# Mutating a minibinder against a DUF6788 family protein

The target was a DUF6788 family protein from Propionibacteriales.

Target sequence: MVVVFEQWSAAELEAERRRLAESLAGLSDFTPASLHEEWRRCGKPTCRCARPGDPGHGPRHRLVRRQAGRVVTRQVPAGLVAEYRERTGRWADFQQACGRLAEVNAELDRRRLLAGVPDRRPVTDAEKGGSKPGSTPAG

Starting binder: MKKDFLDKFDENDEDDRFFIYQLEKRGQSFEEFAKSFLSDEEYEKAFDELWNGEDEELLREFLAQ

Predicted complex (target, then binder):
Amino acid sequence: MVVVFEQWSAAELEAERRRLAESLAGLSDFTPASLHEEWRRCGKPTCRCARPGDPGHGPRHRLVRRQAGRVVTRQVPAGLVAEYRERTGRWADFQQACGRLAEVNAELDRRRLLAGVPDRRPVTDAEKGGSKPGSTPAG
Amino acid sequence: MKKDFLDKFDENDEDDRFFIYQLEKRGQSFEEFAKSFLSDEEYEKAFDELWNGEDEELLREFLAQ
């Protein structure tokens, strides 16, 4: 479901910003990667993994991340998989919260910029009190 | 046409390299493992143990290379 921040009051946006800041602090001990599973078929014709429907040997777990434009992988020991599932889960949640915080701040900025845009044309004697929020003349 | 059951091993793949590293640490070549006289069931279990990386200490040693 897409949240439409344009319909929120400034107070609601500011409260959400505070909530997100607290959430981000609680998620900060993360592993910045995805946890992937790998399966291998060994190639021996008599092995169970040669049978249709068999998933192969596995799973083998690894962390996958992009670093400096490169994909970097690292194997995860079986006894640490549960921990790294939680740690990479915190990273995914952190990224989602950062994205949501960015949208909250973008909407607050949009409102500030529109409210602060003056009418740059001289007011003629016939125009009274003439600021119109957010309007710019054509051309 | 090749039917070697291990012809898919890729020395550039870290998972494949760790599989071989485990064999080397116990003094077994890849060829010796492939030619072992295990039953199919014993082979399958042996392959799973090496592939799944259940020896956590050895994996940590490998990754420290």
């Amino acid at each position: 479901m897409v949240v439409v921040f344009e319909q929120w009051s400034a107070a609601e946006l500011e409260a959400e910003r505070r909530r997100l800041a607290e959430s981000l602090a609680g998620l900060s001990d993360f592993t910045p990667a995805s946890l992937h599973e790998e399966w291998r078929r060994c190639g021996k014709p008599t092995c169970r993994c040669a049978r249709p429907g068999d998933p192969g040997h596995g799973p083998r777990h690894r962390l996958v991340r992009r670093q400096a434009g490169r994909v970097v992988t690292r194997q995860v020991p079986a006894g640490l998989v549960a921990e790294y599932r939680e740690r990479t889960g915190r990273w995914a949640d952190f990224q989602q919260a950062c994205g949501r915080l960015a949208e909250v701040n973008a909407e607050l900025d949009r409102r500030r910029l529109l409210a602060g845009v003056p009418d740059r044309r001289p007011v003629t004697d016939a125009e009274k009190g003439g600021s119109k929020p957010g309007s710019t003349p054509a051309g | 046409m090749k039917k070697d059951f291990l012809d898919k091993f890729d020395e550039n793949d870290e998972d494949d390299r760790f599989f071989i590293y485990q064999l080397e640490k116990r003094g077994q070549s890849f060829e010796e493992f492939a030619k072992s006289f295990l039953s199919d069931e014993e082979y399958e279990k042996a392959f799973d143990e090496l592939w799944n990386g259940e020896d956590e200490e050895l994996l940590r040693e490998f990754l420290a290379q």

All structures, and every gain, loss or lack of change described here, were computed rather than measured.

## Phe30Tyr

Phe30Tyr left predicted affinity essentially unchanged. Neither ring made a stable contact with the target from this position in binder helix 3, so the added hydroxyl had no evident partner. The starting design remained the parent.

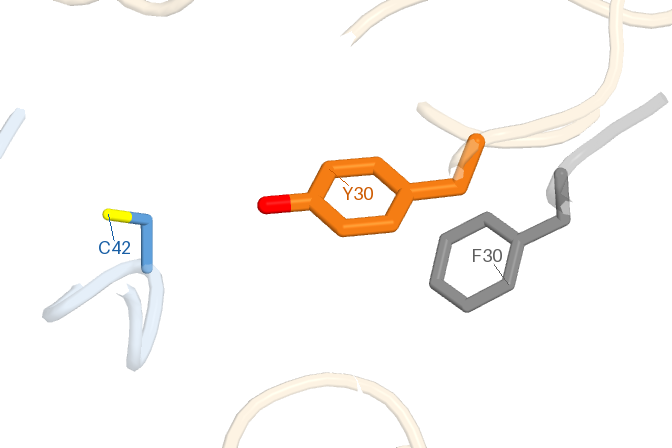
Phe30Tyr near target Cys42, with the old side chain in gray, the new one in orange and the target in blue. Each close-up shows one of several predicted models, with close polar atoms joined by dashes; the text counts only contacts that most of the models share.

## Lys8Asn/Glu56Asp

Lys8Asn/Glu56Asp came out about level with the parent in the prediction and was not kept. In binder helix 1, Lys8 had grazed target Arg40 and Arg41, whereas Asn8 hydrogen-bonded to Arg40 through its own backbone. In helix 5, the shorter Asp56 preserved the contacts with target Pro77 and Gly79 and added a bond to the Ala78 backbone. Binder Tyr43 lost contact with target Cys47, possibly offsetting these additions.

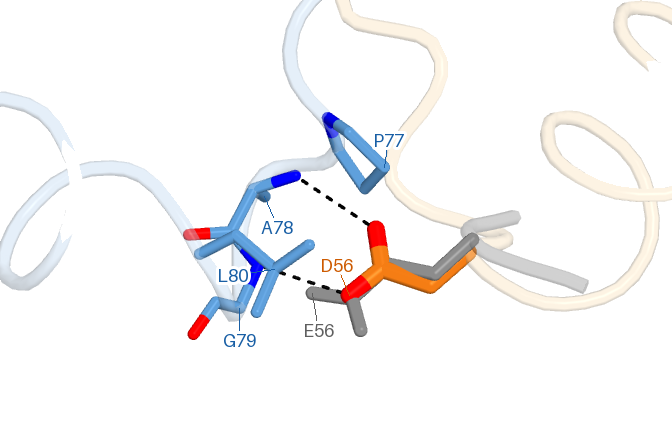
Glu56Asp beside target Pro77, Ala78, Gly79 and Leu80.

## Lys2Tyr/Glu14Gln

Lys2Tyr/Glu14Gln was predicted to boost binding and became the parent. Lys2 in helix 1 had no lasting partner, but Tyr2 lay against target Gly43 and Lys44, a loop surface that a flat ring can cover. In helix 2, Gln14 gave up the glutamate's contacts with target Gln75 and only brushed Thr73 and Arg74. The salt bridge to target Arg60 also passed from binder Asp15 to Asp16. Either mutation could have supplied the gain.

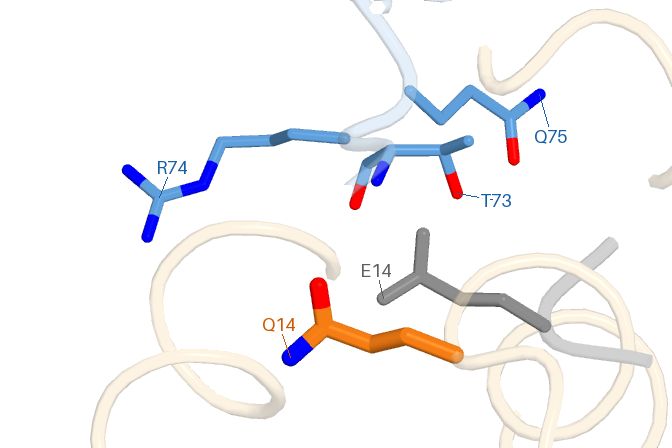
Glu14Gln with target Thr73, Arg74 and Gln75.

## Glu44Ile/Glu54Pro

Glu44Ile/Glu54Pro was expected to hurt and was dropped. The mutant could not be placed reliably on the target. In the parent, Glu44 in helix 4 rested against target Cys47 and Arg48 and hydrogen-bonded to the latter's backbone, while binder loop residue Glu54 touched target Ala78. An isoleucine side chain cannot make that bond, and proline restricts a loop's shape, so both were plausible causes.

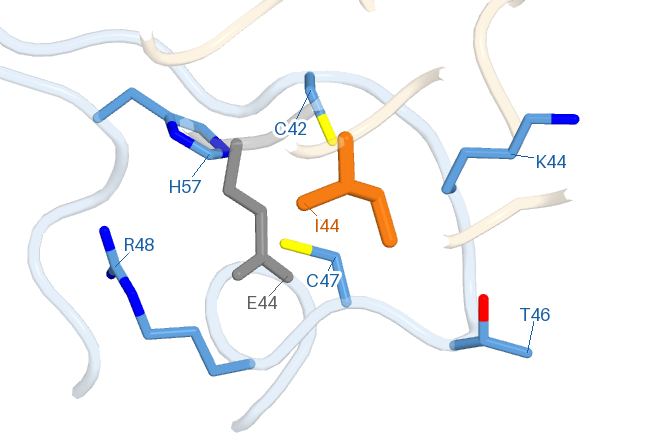
Glu44Ile among target residues including Cys47, Arg48 and His57.

## Tyr43Phe

With Tyr43Phe, predicted affinity was lower, and the tyrosine stayed. Both rings sat against target Cys42, Lys44 and Cys47 from helix 4. Farther away, binder Glu56 traded contact with target Leu80 for a bond to the Gly79 backbone. The hydroxyl apparently mattered, although the contacts did not show why.

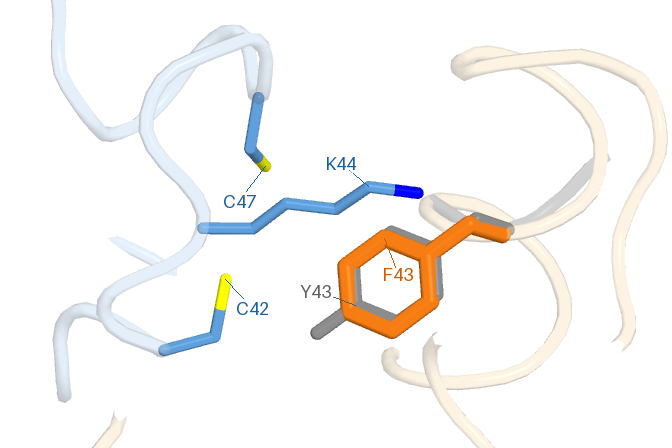
Tyr43Phe against target Cys42, Lys44 and Cys47.

## Gln14Asn/Asp48Gly

Gln14Asn/Asp48Gly came out behind in the prediction and was discarded. Asp48 in helix 4 had formed a salt bridge with target Arg48 and a hydrogen bond with His57. Glycine made neither, and binder Glu44 also let go of that arginine. Asn14 lost the glutamine's faint contacts. The missing carboxylate, together with glycine's tendency to loosen helices, seemed the likelier cause, though it was not tested alone.

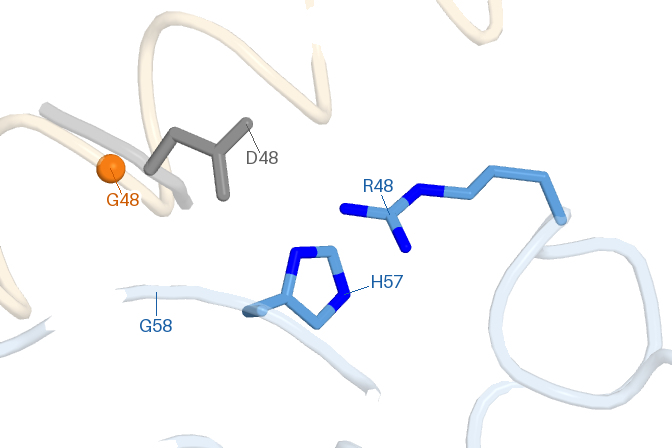
Asp48Gly with target Arg48, His57 and Gly58.

## Phe9Asn/Glu56Gln

Phe9Asn/Glu56Gln was predicted to diminish binding sharply, so the parent was retained. No dependable bound arrangement emerged. In the parent, loop residue Phe9 only grazed target Arg40, and Glu56 in helix 5 leaned on target Pro77 and Leu80. Swapping a hydrophobic ring for a small amide may have unsettled the binder's fold, while removing a negative charge may have reduced attraction to this arginine-rich site. The two effects could not be separated.

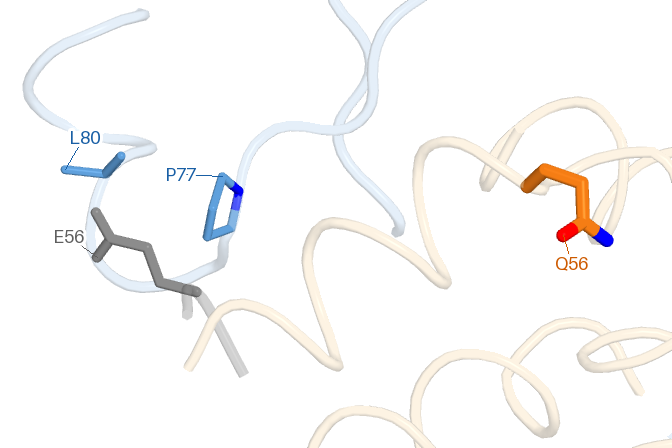
Glu56Gln, laid onto the parent's pose, beside target Pro77 and Leu80.

## Phe30Tyr/Leu59Tyr

The modelled interface improved with Phe30Tyr/Leu59Tyr, and both mutations were carried forward. Leu59 in helix 5 had touched only target Pro77. Tyr59 kept that contact, extended onto target Gln75 and hydrogen-bonded to its backbone, a job suited to a ring tipped with a hydroxyl. Binder Asn52 also gained a backbone bond with target Ala78. Position 30 merely skimmed target Cys42 either way, and Phe30Tyr had been neutral earlier, which pointed to Tyr59 as the main contributor.

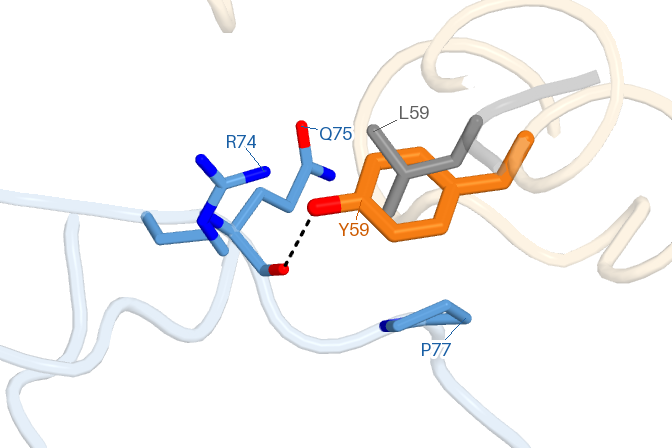
Leu59Tyr with target Arg74, Gln75 and Pro77.

## Asp40Glu/Glu56Ala

Predicted affinity was lower for Asp40Glu/Glu56Ala, and neither mutation was kept. Asp40 in helix 4 had made a salt bridge to target Lys44 and a hydrogen bond to Thr46. Glu40 still touched Thr46 but lost both polar interactions, suggesting that its extra carbon put the charge out of position. In helix 5, Ala56 reached target Pro77 but no longer Leu80. Either loss could have mattered.

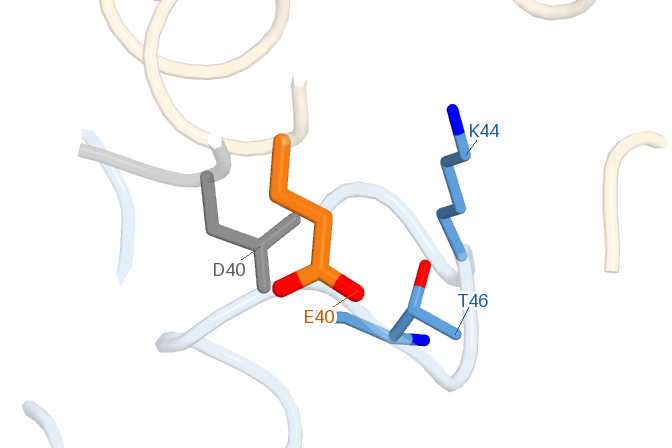
Asp40Glu next to target Lys44 and Thr46.

## Met1Leu/Asp48Glu

Met1Leu/Asp48Glu fell behind the parent in the prediction and was set aside. At the binder's N terminus, Leu1 lost the methionine's faint contact with target Gly43. In helix 4, Glu48 preserved the salt bridge to target Arg48 and the hydrogen bond to His57, and added packing against that histidine. These contacts offered no clear explanation for the decline.

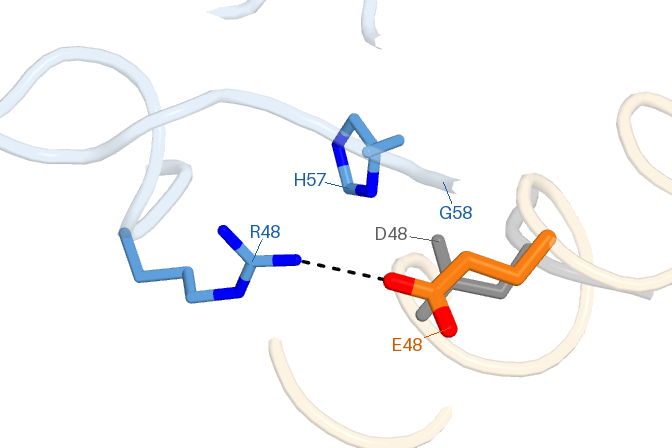
Asp48Glu near target Arg48, His57 and Gly58.

## Tyr59Ile

The modelled interface deteriorated greatly with Tyr59Ile, and Tyr59 was retained. Isoleucine still met target Gln75 and Pro77 from helix 5, but its side chain could not bond to the Gln75 backbone. Binder Asp15 also lost its hold on Gln75 and came close to the like charge of target Glu38, despite gaining a salt bridge to Arg60. With both leucine and isoleucine faring worse, the tyrosine's reach and hydroxyl seemed to offer something that aliphatic packing could not.

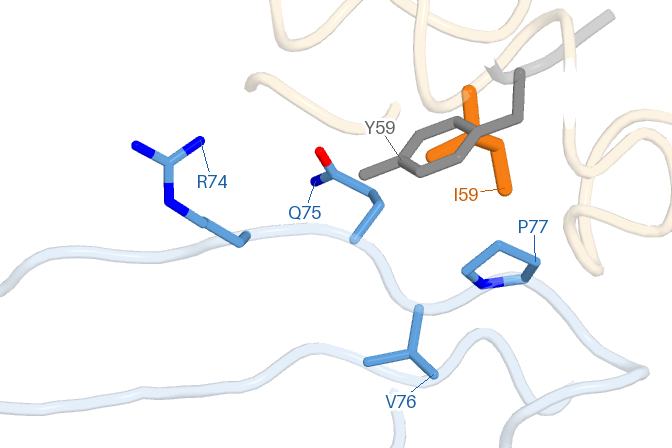
Tyr59Ile alongside target Arg74, Gln75, Val76 and Pro77.

## Asp13Tyr/Asp15Ile

Asp13Tyr/Asp15Ile was expected to hurt severely and was rejected. Its position on the target was uncertain. In the parent, loop residue Asp13 and helix 2 residue Asp15 both formed salt bridges with target Arg62, and Asp15 also contacted target Arg60, Arg74 and Gln75. Two bulky, uncharged replacements removed both acidic partners of Arg62 and may have crowded this polar patch.

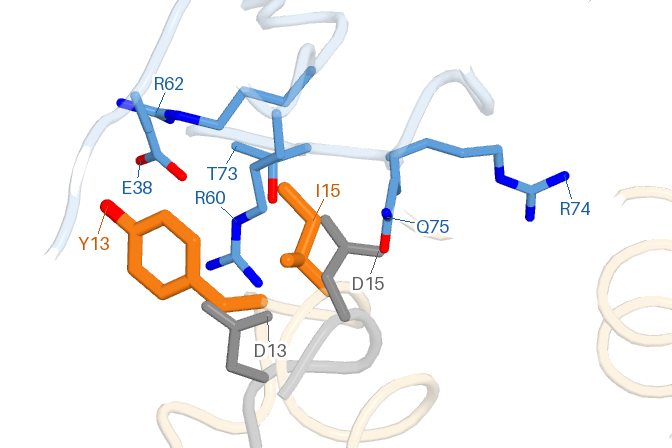
Asp13Tyr and Asp15Ile among target residues including Arg60, Arg62, Arg74 and Gln75.

## Phe5Tyr

Phe5Tyr gave a much lower predicted affinity, leaving the parent in place. Phe5 in helix 1 had nestled against target Arg40 and Cys42, but the mutant yielded no trustworthy complex. Since the only addition was a hydroxyl, the ring tip may have occupied a snug space with no room or partner for a polar group.

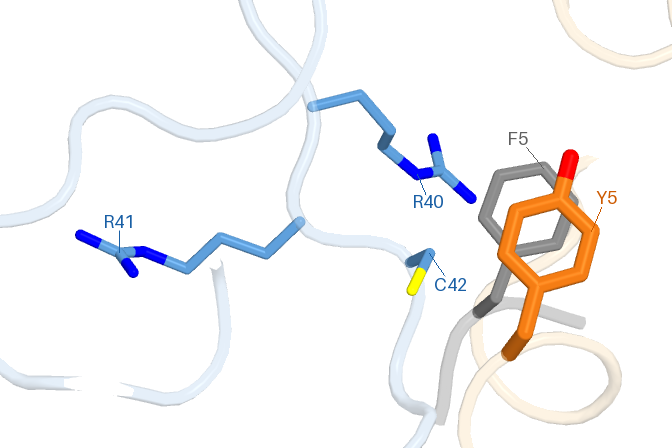
Phe5Tyr with target Arg40, Arg41 and Cys42.

## Asp15Ser

Asp15Ser came out ahead in the prediction and became the parent. In helix 2, serine replaced the salt bridge to target Arg62 with a hydrogen bond and stayed against Arg60 and Gln75. Neighboring binder Gln14 took over the contacts with target Arg74 and the Gln75 backbone. A small, neutral, polar side chain may have fitted more comfortably near target Glu38, with binder Asp13 still available to pair with Arg62.

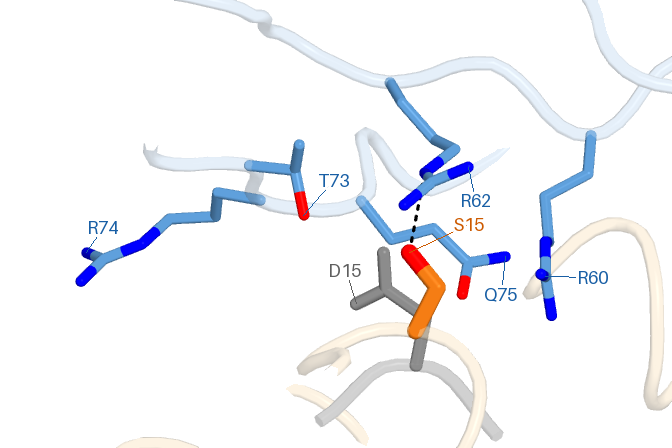
Asp15Ser among target Arg60, Arg62, Thr73, Arg74 and Gln75.

## Asp16Phe/Tyr43Phe

Asp16Phe/Tyr43Phe was predicted to diminish binding greatly and was not adopted. The model gave it no reliable placement. Asp16 in helix 2 had formed salt bridges with both target Arg40 and Arg60, which phenylalanine cannot do. Tyr43 in helix 4 had rested on target Cys42, Lys44 and Cys47. Tyr43Phe alone had caused a smaller setback in an earlier parent, so losing the aspartate probably added to the damage.

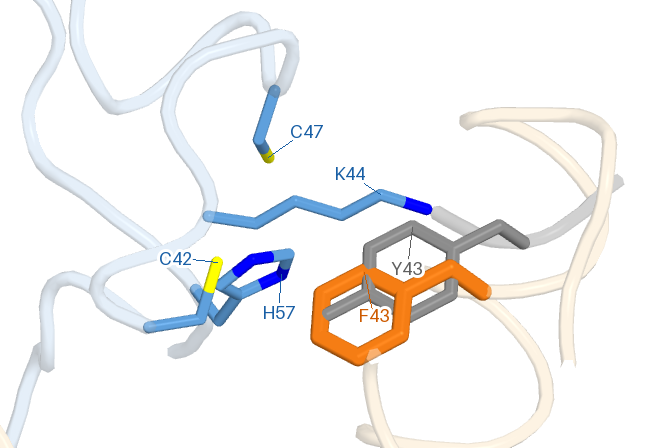
Tyr43Phe near target Cys42, Lys44, Cys47 and His57.

## Phe9Met/Leu38Lys

Phe9Met/Leu38Lys was expected to help, and both mutations were kept. Each sat in a binder loop. Met9 brushed target Arg40 just as phenylalanine had, and neither Leu38 nor Lys38 had a persistent target partner. The contacts left the gain unexplained, though an effect on the binder's own fold or surface was possible.

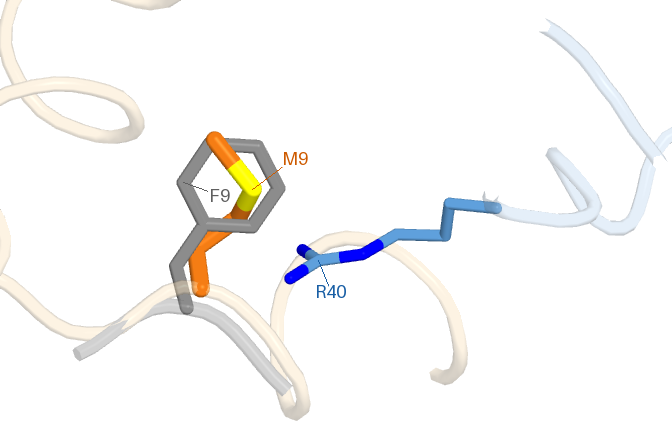
Phe9Met beside target Arg40.

## Tyr43Phe/Glu56Phe

Tyr43Phe/Glu56Phe came out far behind in the prediction and was dropped. In helix 4, Phe43 held on to target Cys42 and Lys44 but lost Cys47. In helix 5, Phe56 touched target Pro77 but not Leu80, and binder Gly53 lost its backbone bond with target Ala78. The decline exceeded that of Tyr43Phe alone in an earlier parent, suggesting that a bulky, uncharged ring at position 56 suited this target loop poorly.

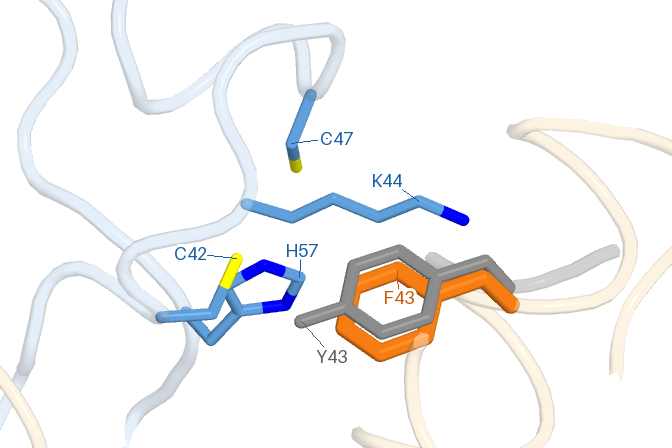
Tyr43Phe with target Cys42, Lys44, Cys47 and His57.

## The final design

The best design carried Lys2Tyr/Phe9Met/Glu14Gln/Asp15Ser/Phe30Tyr/Leu38Lys/Leu59Tyr. It came out far ahead of the starting binder in the prediction, and its interface was modelled with confidence.

Final binder: MYKDFLDKMDENDQSDRFFIYQLEKRGQSYEEFAKSFKSDEEYEKAFDELWNGEDEELYREFLAQ

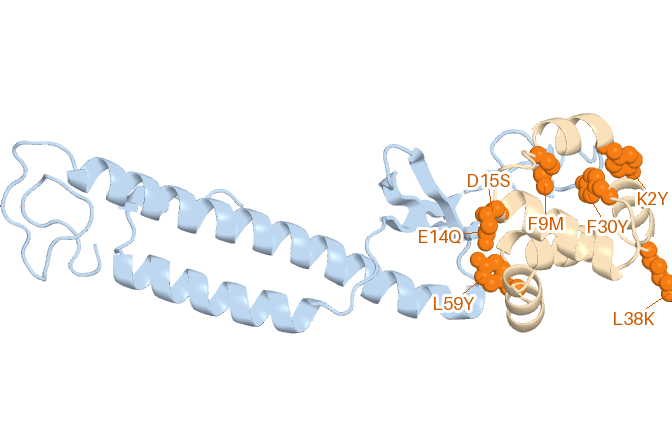
The final complex, with the target in pale blue, the binder in pale orange and the side chains that differ from the start as orange spheres.

## What this target wants from a binder

The predictions favored aromatic side chains at the heart of the interface. Binder Phe5, Tyr43 and Phe47 gathered around target Cys42, while binder Trp51 lay against target Glu38, Arg40, His57 and Arg60. Positions 47 and 51 were never mutated, so their importance was inferred from contacts alone. At position 59 the preference was for tyrosine, which covered target Pro77 and bonded to the Gln75 backbone.

Around these rings, the models favored well-placed acids: binder Asp13 facing target Arg62, Asp16 between target Arg40 and Arg60, and Asp40, Glu44 and Asp48 along target Thr46, Arg48 and His57. Glutamate or aspartate served at position 56, beside target Pro77. These preferences came from paired mutations and were therefore less certain. Position 15 did better with a small, neutral serine than with aspartate, even beside arginines.

The predictions argued most directly against adding a hydroxyl at position 5, removing it at 43, or putting isoleucine at 59. They also disfavored mutants that swapped interface acids for hydrophobic residues or glycine, or lengthened the aspartates at 40 and 48.